The target was the protein component of ribonuclease P from Betaproteobacteria.

Target sequence: MNSRGPVADSGRLGFGRAFRLLRPQEFAAVFSARRTSRGTRFVLHYKENGLPHPRLGLVIPKKLARTAVLRNAIKRQAREAFRLNRPGLPAFDLVLRLVQPVTLGEKSDWRVEIGELFGRFVTAGHKKPVADGREGNSA

Starting nanobody, numbered sequentially along the chain: QVQLVESGGGLVQVGGSLRLSCVVSGSDEIIYLMGWYRQAPGKRREMVADIFADGSTEYAGSVKGRFTISRDNAKKTSYLQMNNVKPEDTGVYYCRLALSRSYWGQGTQVTVSS

All structures and binding effects described here are computed estimates, and only experiments could confirm them.

## Mutant 1: positions 32 and 102

The binder received two mutations, Y to F at position 32 in CDR1 and S to I at position 102 in CDR3. Y32 had rested against target P90 and T123, and S102 against target E48. The mutant was predicted to bind more weakly than the starting design, which remained the incumbent. It could not be placed reliably on the target, and the effects of losing the two hydroxyl groups could not be separated.

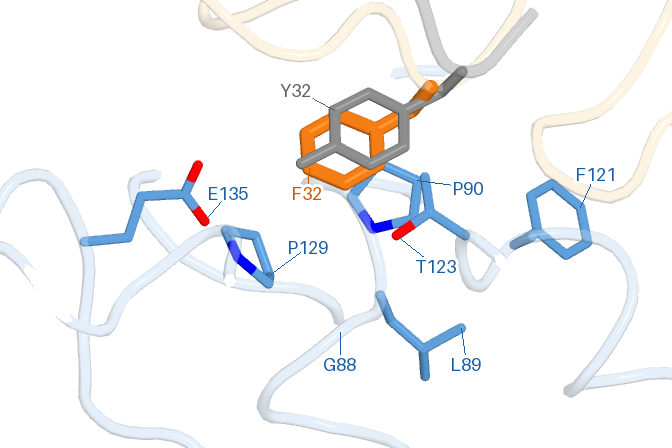
Y to F at binder position 32, with the old side chain gray, the new one orange, and target residues, including P90 and T123, blue. Only one of the repeated predictions is pictured each time, with dashes for its possible hydrogen bonds; the text counts only contacts that most of the models share.

## Mutant 2: position 98

A to I at position 98 enlarged a CDR3 residue that lay against target F92. The mutation was predicted to impair binding and was dropped. No dependable pose emerged. Isoleucine generally suits an aromatic neighbor, but there may have been room here for little more than a methyl group.

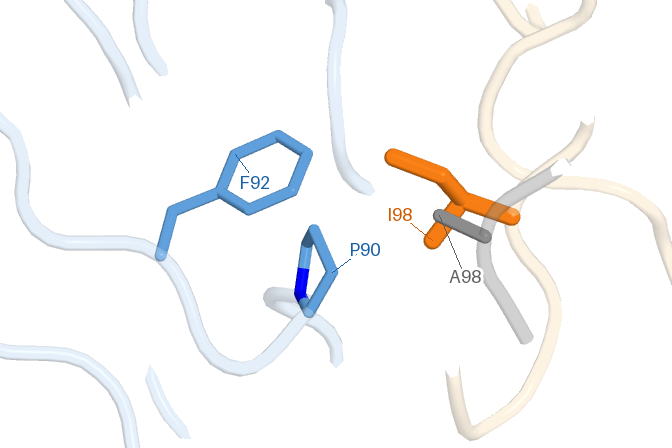
A to I at binder position 98, near target P90 and F92.

## Mutant 3: positions 30, 53 and 54

This mutant combined I to R at position 30 in CDR1 with A to G at position 53 and D to N at position 54 in CDR2. I30 had only grazed target T123. A53 had formed a backbone-to-backbone hydrogen bond with target R120, against which D54 also packed.

The combination was expected to be a stronger binder and became the incumbent. R30 reached target H126, G53 preserved the backbone bond, and N54 kept its packing while adding backbone hydrogen bonds to target R120 and V122. Binder Y32 also gained contact with target L89. Glycine and asparagine tolerate unusual backbone angles and may have let CDR2 settle against the target, although no single mutation could be credited.

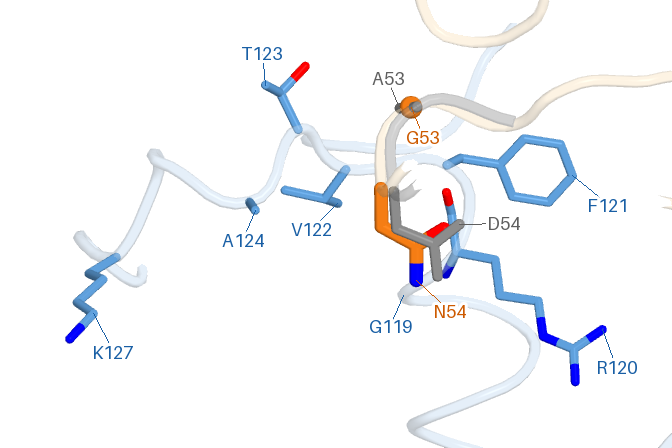
A to G at binder position 53 and D to N at position 54, beside the target segment from G119 to A124.

## Mutant 4: position 102

S to I at position 102 was next made alone. In the incumbent, this serine both touched and hydrogen-bonded to target E48. The mutant was predicted to bind much worse and was discarded. Its placement was uncertain, but a bulky hydrocarbon is plausibly a poor substitute for a small polar group beside a carboxylate.

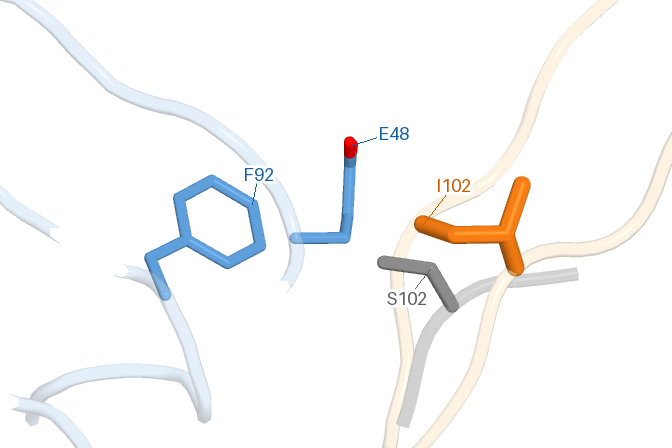
S to I at binder position 102, near target E48 and F92.

## Mutant 5: position 99

L to A at position 99 shortened a CDR3 side chain that just brushed target P90. The change was predicted to be beneficial and was carried forward. A99 made no persistent contact with the target, so the contacts did not explain the gain.

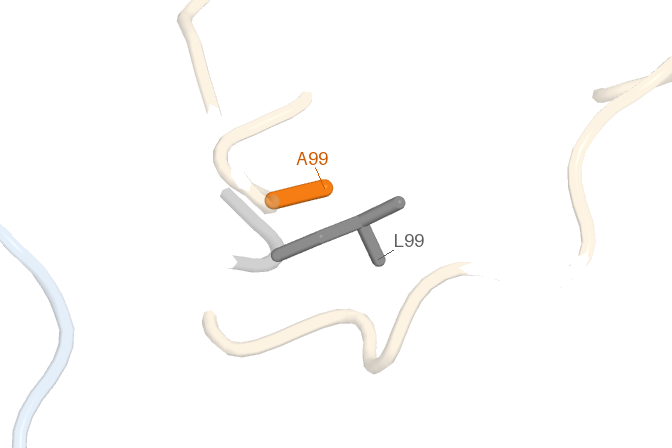
L to A at binder position 99, with no target residue close enough to be drawn.

## Mutant 6: position 32

Y to F at position 32, now on its own, removed the hydroxyl from a ring lying against target L89, P90 and F121. The mutation was predicted to be neutral, and the incumbent kept its tyrosine. F32 held the same neighbors and also touched target G88. The hydroxyl therefore seemed dispensable on this largely nonpolar patch.

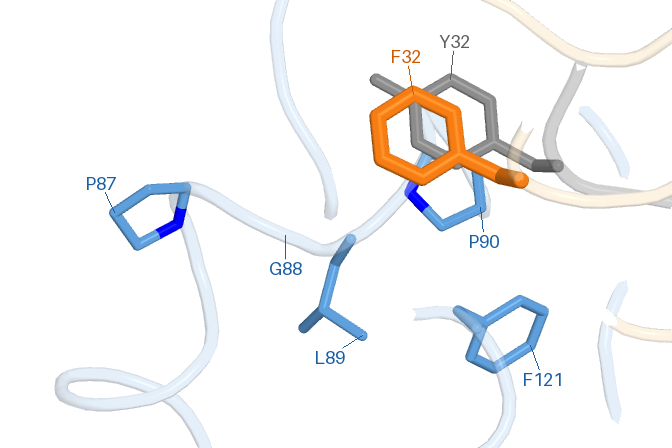
Y to F at binder position 32, beside target G88, L89, P90 and F121.

## Mutant 7: positions 52, 58 and 96

CDR2 received F to D at position 52 and E to L at position 58, and CDR3 received R to Y at position 96. F52 had packed against target S37, Y46, R120 and F121. E58 had touched target T36 and S37, hydrogen-bonded to the backbone of R38 and formed a salt bridge with R120. Binder R96 had paired with target E48, while lying near the like charge of target R35.

This mutant was expected to be a far weaker binder and was set aside. No credible complex was obtained. Losing a well-surrounded aromatic ring together with charge pairing offered a likely explanation, but the individual costs were unknown.

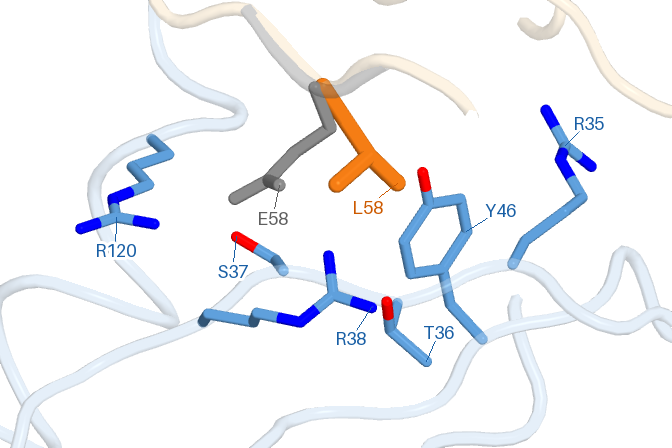
E to L at binder position 58, laid onto the earlier design's pose near target T36, S37, R38 and R120.

## Mutant 8: position 100

S to R at position 100 placed a long, positive side chain at a CDR3 site with no lasting target contact. The resulting design was predicted to bind more tightly and took over as the incumbent. R100 had no consistent partner in this model either, leaving the gain without an evident structural cause.

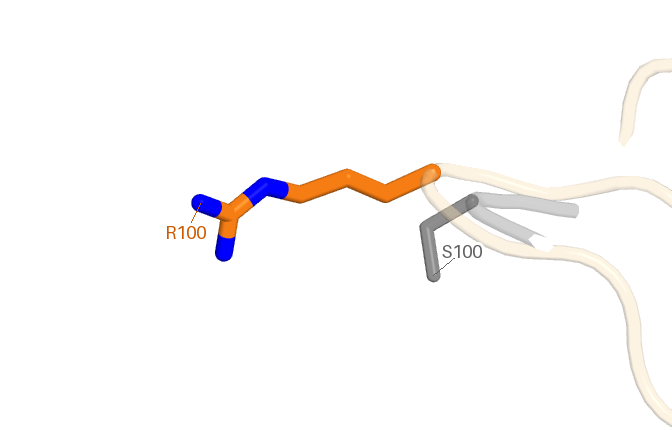
S to R at binder position 100, with no target residue within drawing range.

## Mutant 9: position 33

In CDR1, L to R at position 33 replaced a leucine that packed against target Y46. A severe impairment of binding was predicted, and the leucine stayed. The mutant had no well-defined pose. Arginine probably brought too much length and charge to an aromatic surface that also lay near the positive target R35.

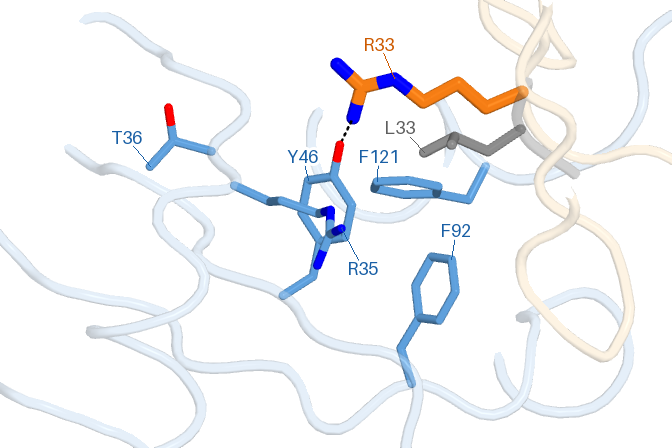
L to R at binder position 33, near target R35, Y46, F92 and F121.

## Mutant 10: position 32

Y to L at position 32 exchanged the ring resting on target G88, L89, P90 and F121 for a branched aliphatic group. The mutant was predicted to bind worse and was not kept. L32 touched the same residues, so the identity of its neighbors did not account for the loss. Its shorter, forked shape may have covered the patch less closely.

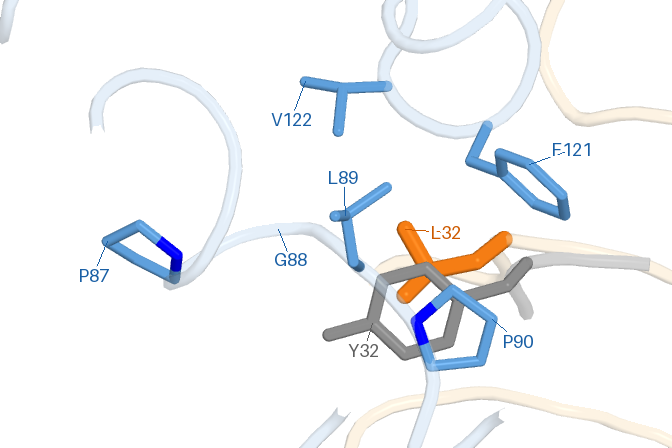
Y to L at binder position 32, beside target G88, L89, P90 and F121.

## Mutant 11: positions 31, 32 and 53

The mutations were I to Q at position 31, Y to I at position 32 and G to Y at position 53. I31 had made marginal contact with target T123, Y32 had covered G88, L89, P90 and F121, and G53 had bonded through its backbone to R120.

Together they were predicted to be strongly deleterious, and none was retained. The binder could not be positioned with confidence. A branched residue at 32 may again have fitted poorly, or the ring at 53 may have crowded the close approach of the backbones.

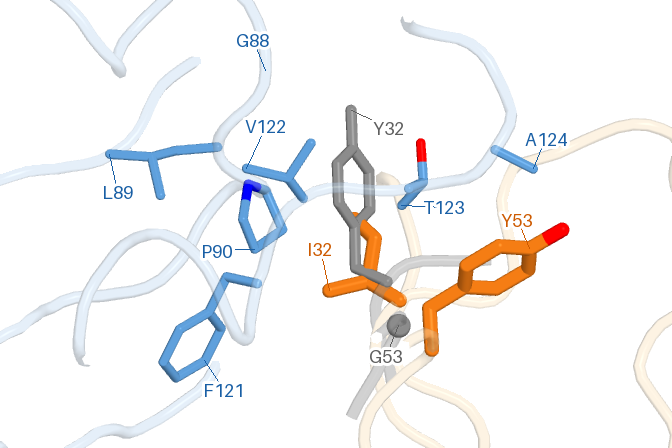
Y to I at binder position 32 and G to Y at position 53, near target P90, F121 and T123.

## Mutant 12: position 102

S to I at position 102 was repeated in the current incumbent, where the serine packed against target E48. Much weaker binding was predicted, and the incumbent stood. This time a pose was available: I102 touched target E48 and F92, but binder R96 lost its packing against E48 and binder D50 its salt bridge to target R35. The added bulk apparently gained nonpolar contact at the expense of the surrounding charged network.

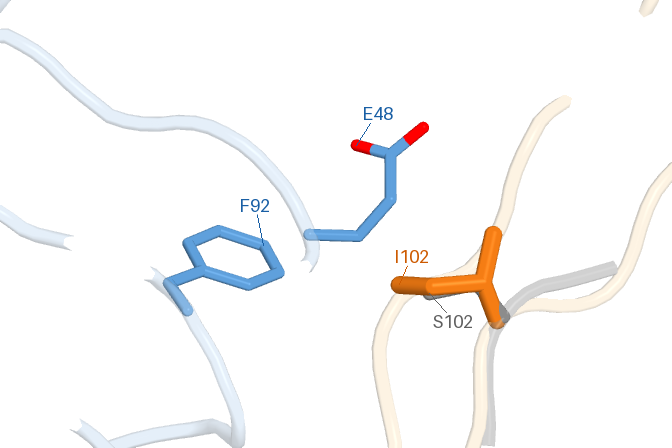
S to I at binder position 102, beside target E48 and F92.

## Mutant 13: position 50

D to S at position 50 removed a CDR2 carboxylate that formed a salt bridge with target R35 and a hydrogen bond with target Y46. The mutant was expected to be a much weaker binder and was rejected.

S50 scarcely reached Y46. Binder Y37 and M47 lost their respective hydrogen bond and packing with target R35, and binder E58 lost contact with target T36. New contacts, from binder R96 to R35 and a hydrogen bond from binder S102 to target E48, did not compensate. The aspartate probably both neutralized R35 and held it in position for other binder residues.

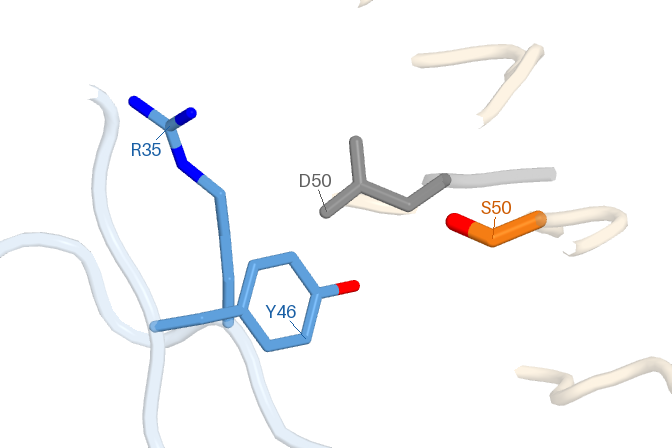
D to S at binder position 50, near target R35 and Y46.

## Mutant 14: positions 32, 58 and 59

Y to F at position 32 was combined with E to Y at position 58 and Y to F at position 59. Y32 had lain on target G88, L89, P90 and F121. E58 had touched target T36 and S37 and hydrogen-bonded to the R38 backbone, whereas Y59, also in CDR2, had no regular target contact.

The set was predicted to improve binding, and all three mutations entered the incumbent. F32 kept the same neighbors and F59 remained without a partner. Y58 packed along target R34, R35 and T36 and hydrogen-bonded to the R34 backbone, while binder Y37 lost its packing on R35. Aromatic rings pack well against arginine, making position 58 a plausible source of the gain, though it was not tested alone.

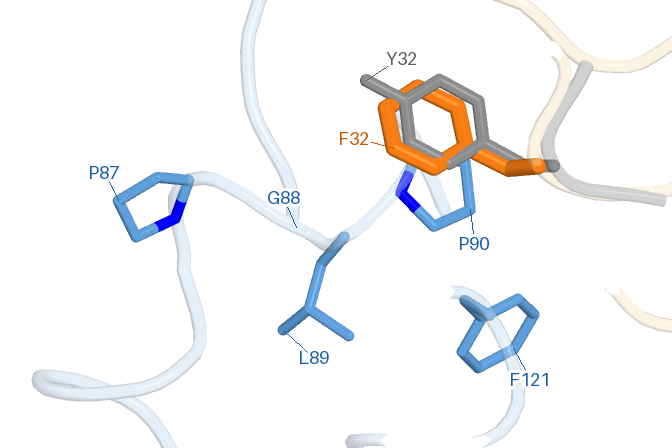
Y to F at binder position 32, beside the target's P87 to P90 loop and F121.

## Mutant 15: position 96

R to H at position 96 altered the residue that packed against target E48 and formed a salt bridge with it. This was predicted to be highly deleterious, so arginine was retained. No trustworthy pose was found. Histidine is shorter and mostly uncharged at neutral pH, and presumably could not sustain the ion pair.

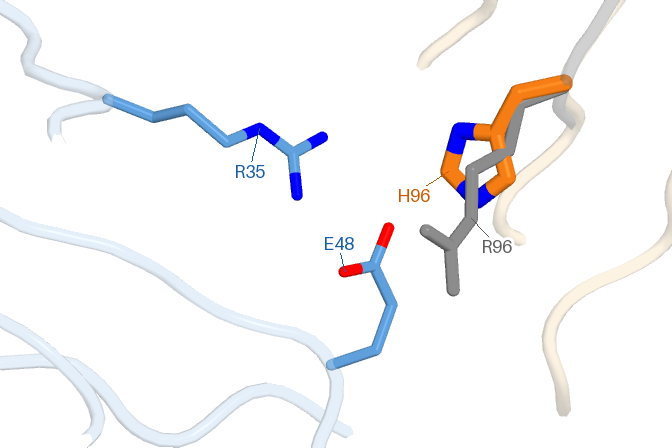
R to H at binder position 96, laid onto the earlier design's pose near target R35 and E48.

## Mutant 16: positions 32 and 58

F to M at position 32 accompanied Y to W at position 58. F32 had covered target G88, L89, P90 and F121, while Y58 had lain along R34, R35 and T36, with a hydrogen bond to the R34 backbone.

The double mutant was predicted to bind better and replaced the incumbent. Both new residues kept their predecessors' contacts, which thus did not explain the gain. Flexible, unbranched methionine may have conformed to its patch better than leucine had, or the larger indole may have covered more surface.

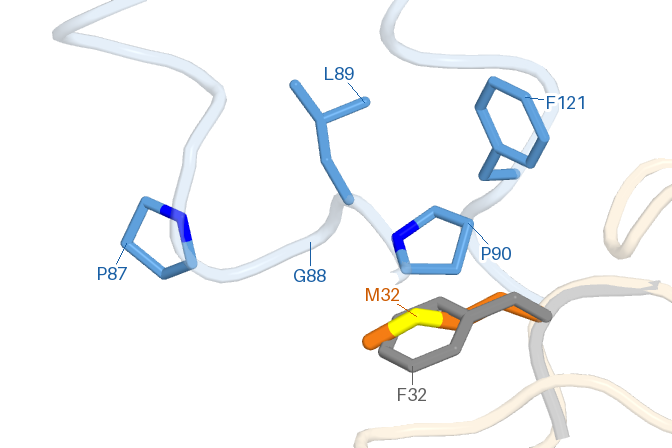
F to M at binder position 32, beside target G88, L89, P90 and F121.

## Mutant 17: positions 33 and 50

This mutant carried L to I at position 33 and D to I at position 50. L33 had nestled among target Y46, F92 and F121. D50 had paired with target R35 and had both touched and hydrogen-bonded to Y46.

The pair was predicted to impair binding greatly and was not adopted. The binding geometry was unresolved. Given the earlier serine result, loss of the carboxylate could have been sufficient, so the tolerance for isoleucine at 33 remained unknown.

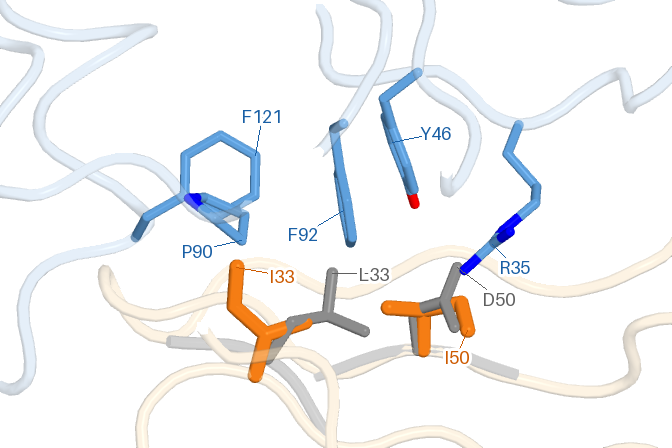
L to I at binder position 33 and D to I at position 50, laid onto the earlier design's pose near target R35, Y46, F92 and F121.

## Mutant 18: position 56

S to D at position 56 added a negative charge to a CDR2 residue in faint contact with target R120. The mutant was predicted to bind far more weakly, and the incumbent was unchanged. D56 did form a salt bridge with R120, but the binder shifted on the target. The new ion pair may have been incompatible with the arrangement that served the rest of the interface.

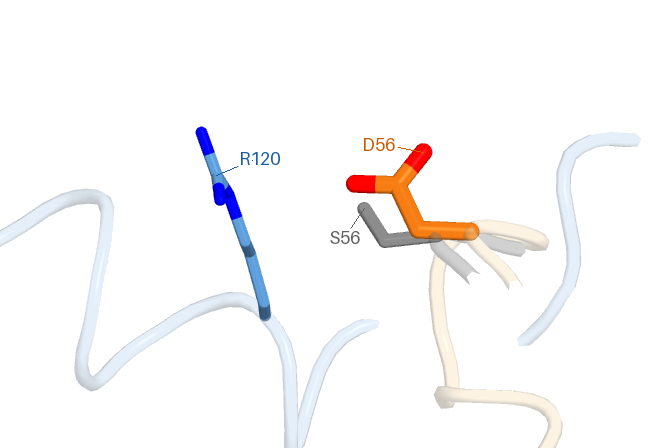
S to D at binder position 56, beside target R120.

## The resulting design

Mutant 16 was the best design overall. It was predicted to bind far more tightly than the starting nanobody, with a confidently modelled interface.

Final sequence: QVQLVESGGGLVQVGGSLRLSCVVSGSDERIMLMGWYRQAPGKRREMVADIFGNGSTWFAGSVKGRFTISRDNAKKTSYLQMNNVKPEDTGVYYCRLAARRSYWGQGTQVTVSS

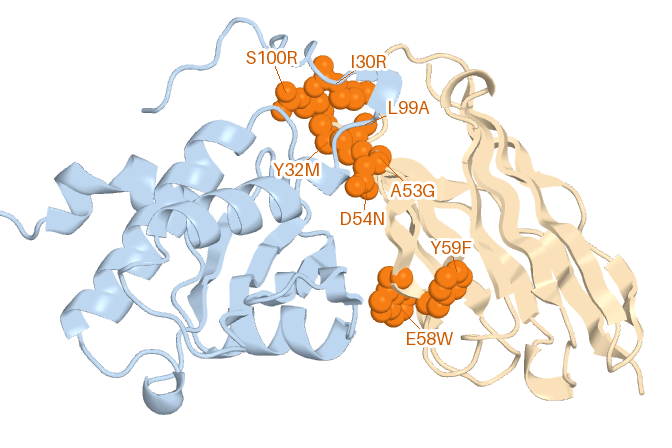
The final complex, with the target pale blue, the binder pale orange and side chains that differ from the start as orange spheres.

The predictions favored a binder that answered the target's charges in specific places: an aspartate at 50 for target R35 and Y46, and an arginine at 96 for target E48, with a small polar serine nearby at 102. Framework residues supported this network, with M47 on target R35 and Y37 now hydrogen-bonded to E48.

Nonpolar packing carried much of the remaining interface. Binder L33 and F52 met the target's aromatic residues, and a small alanine at 98 suited F92. The patch around target P90 accepted tyrosine, phenylalanine or methionine at 32, and the favored designs placed a large aromatic at 58 along target R34 to T36. They also had G53 and N54 bonded to the backbone of target R120, R30 against target H126, alanine at 99, and R100, which in the final model hydrogen-bonded to the backbone of target P87.

The predictions disfavored removing the charge at 50 or 96, adding isoleucine's bulk at 98 or 102, and placing leucine at 32, arginine at 33 or aspartate at 56. An added contact, even a salt bridge, was not enough for better predicted binding when the existing interface was disturbed.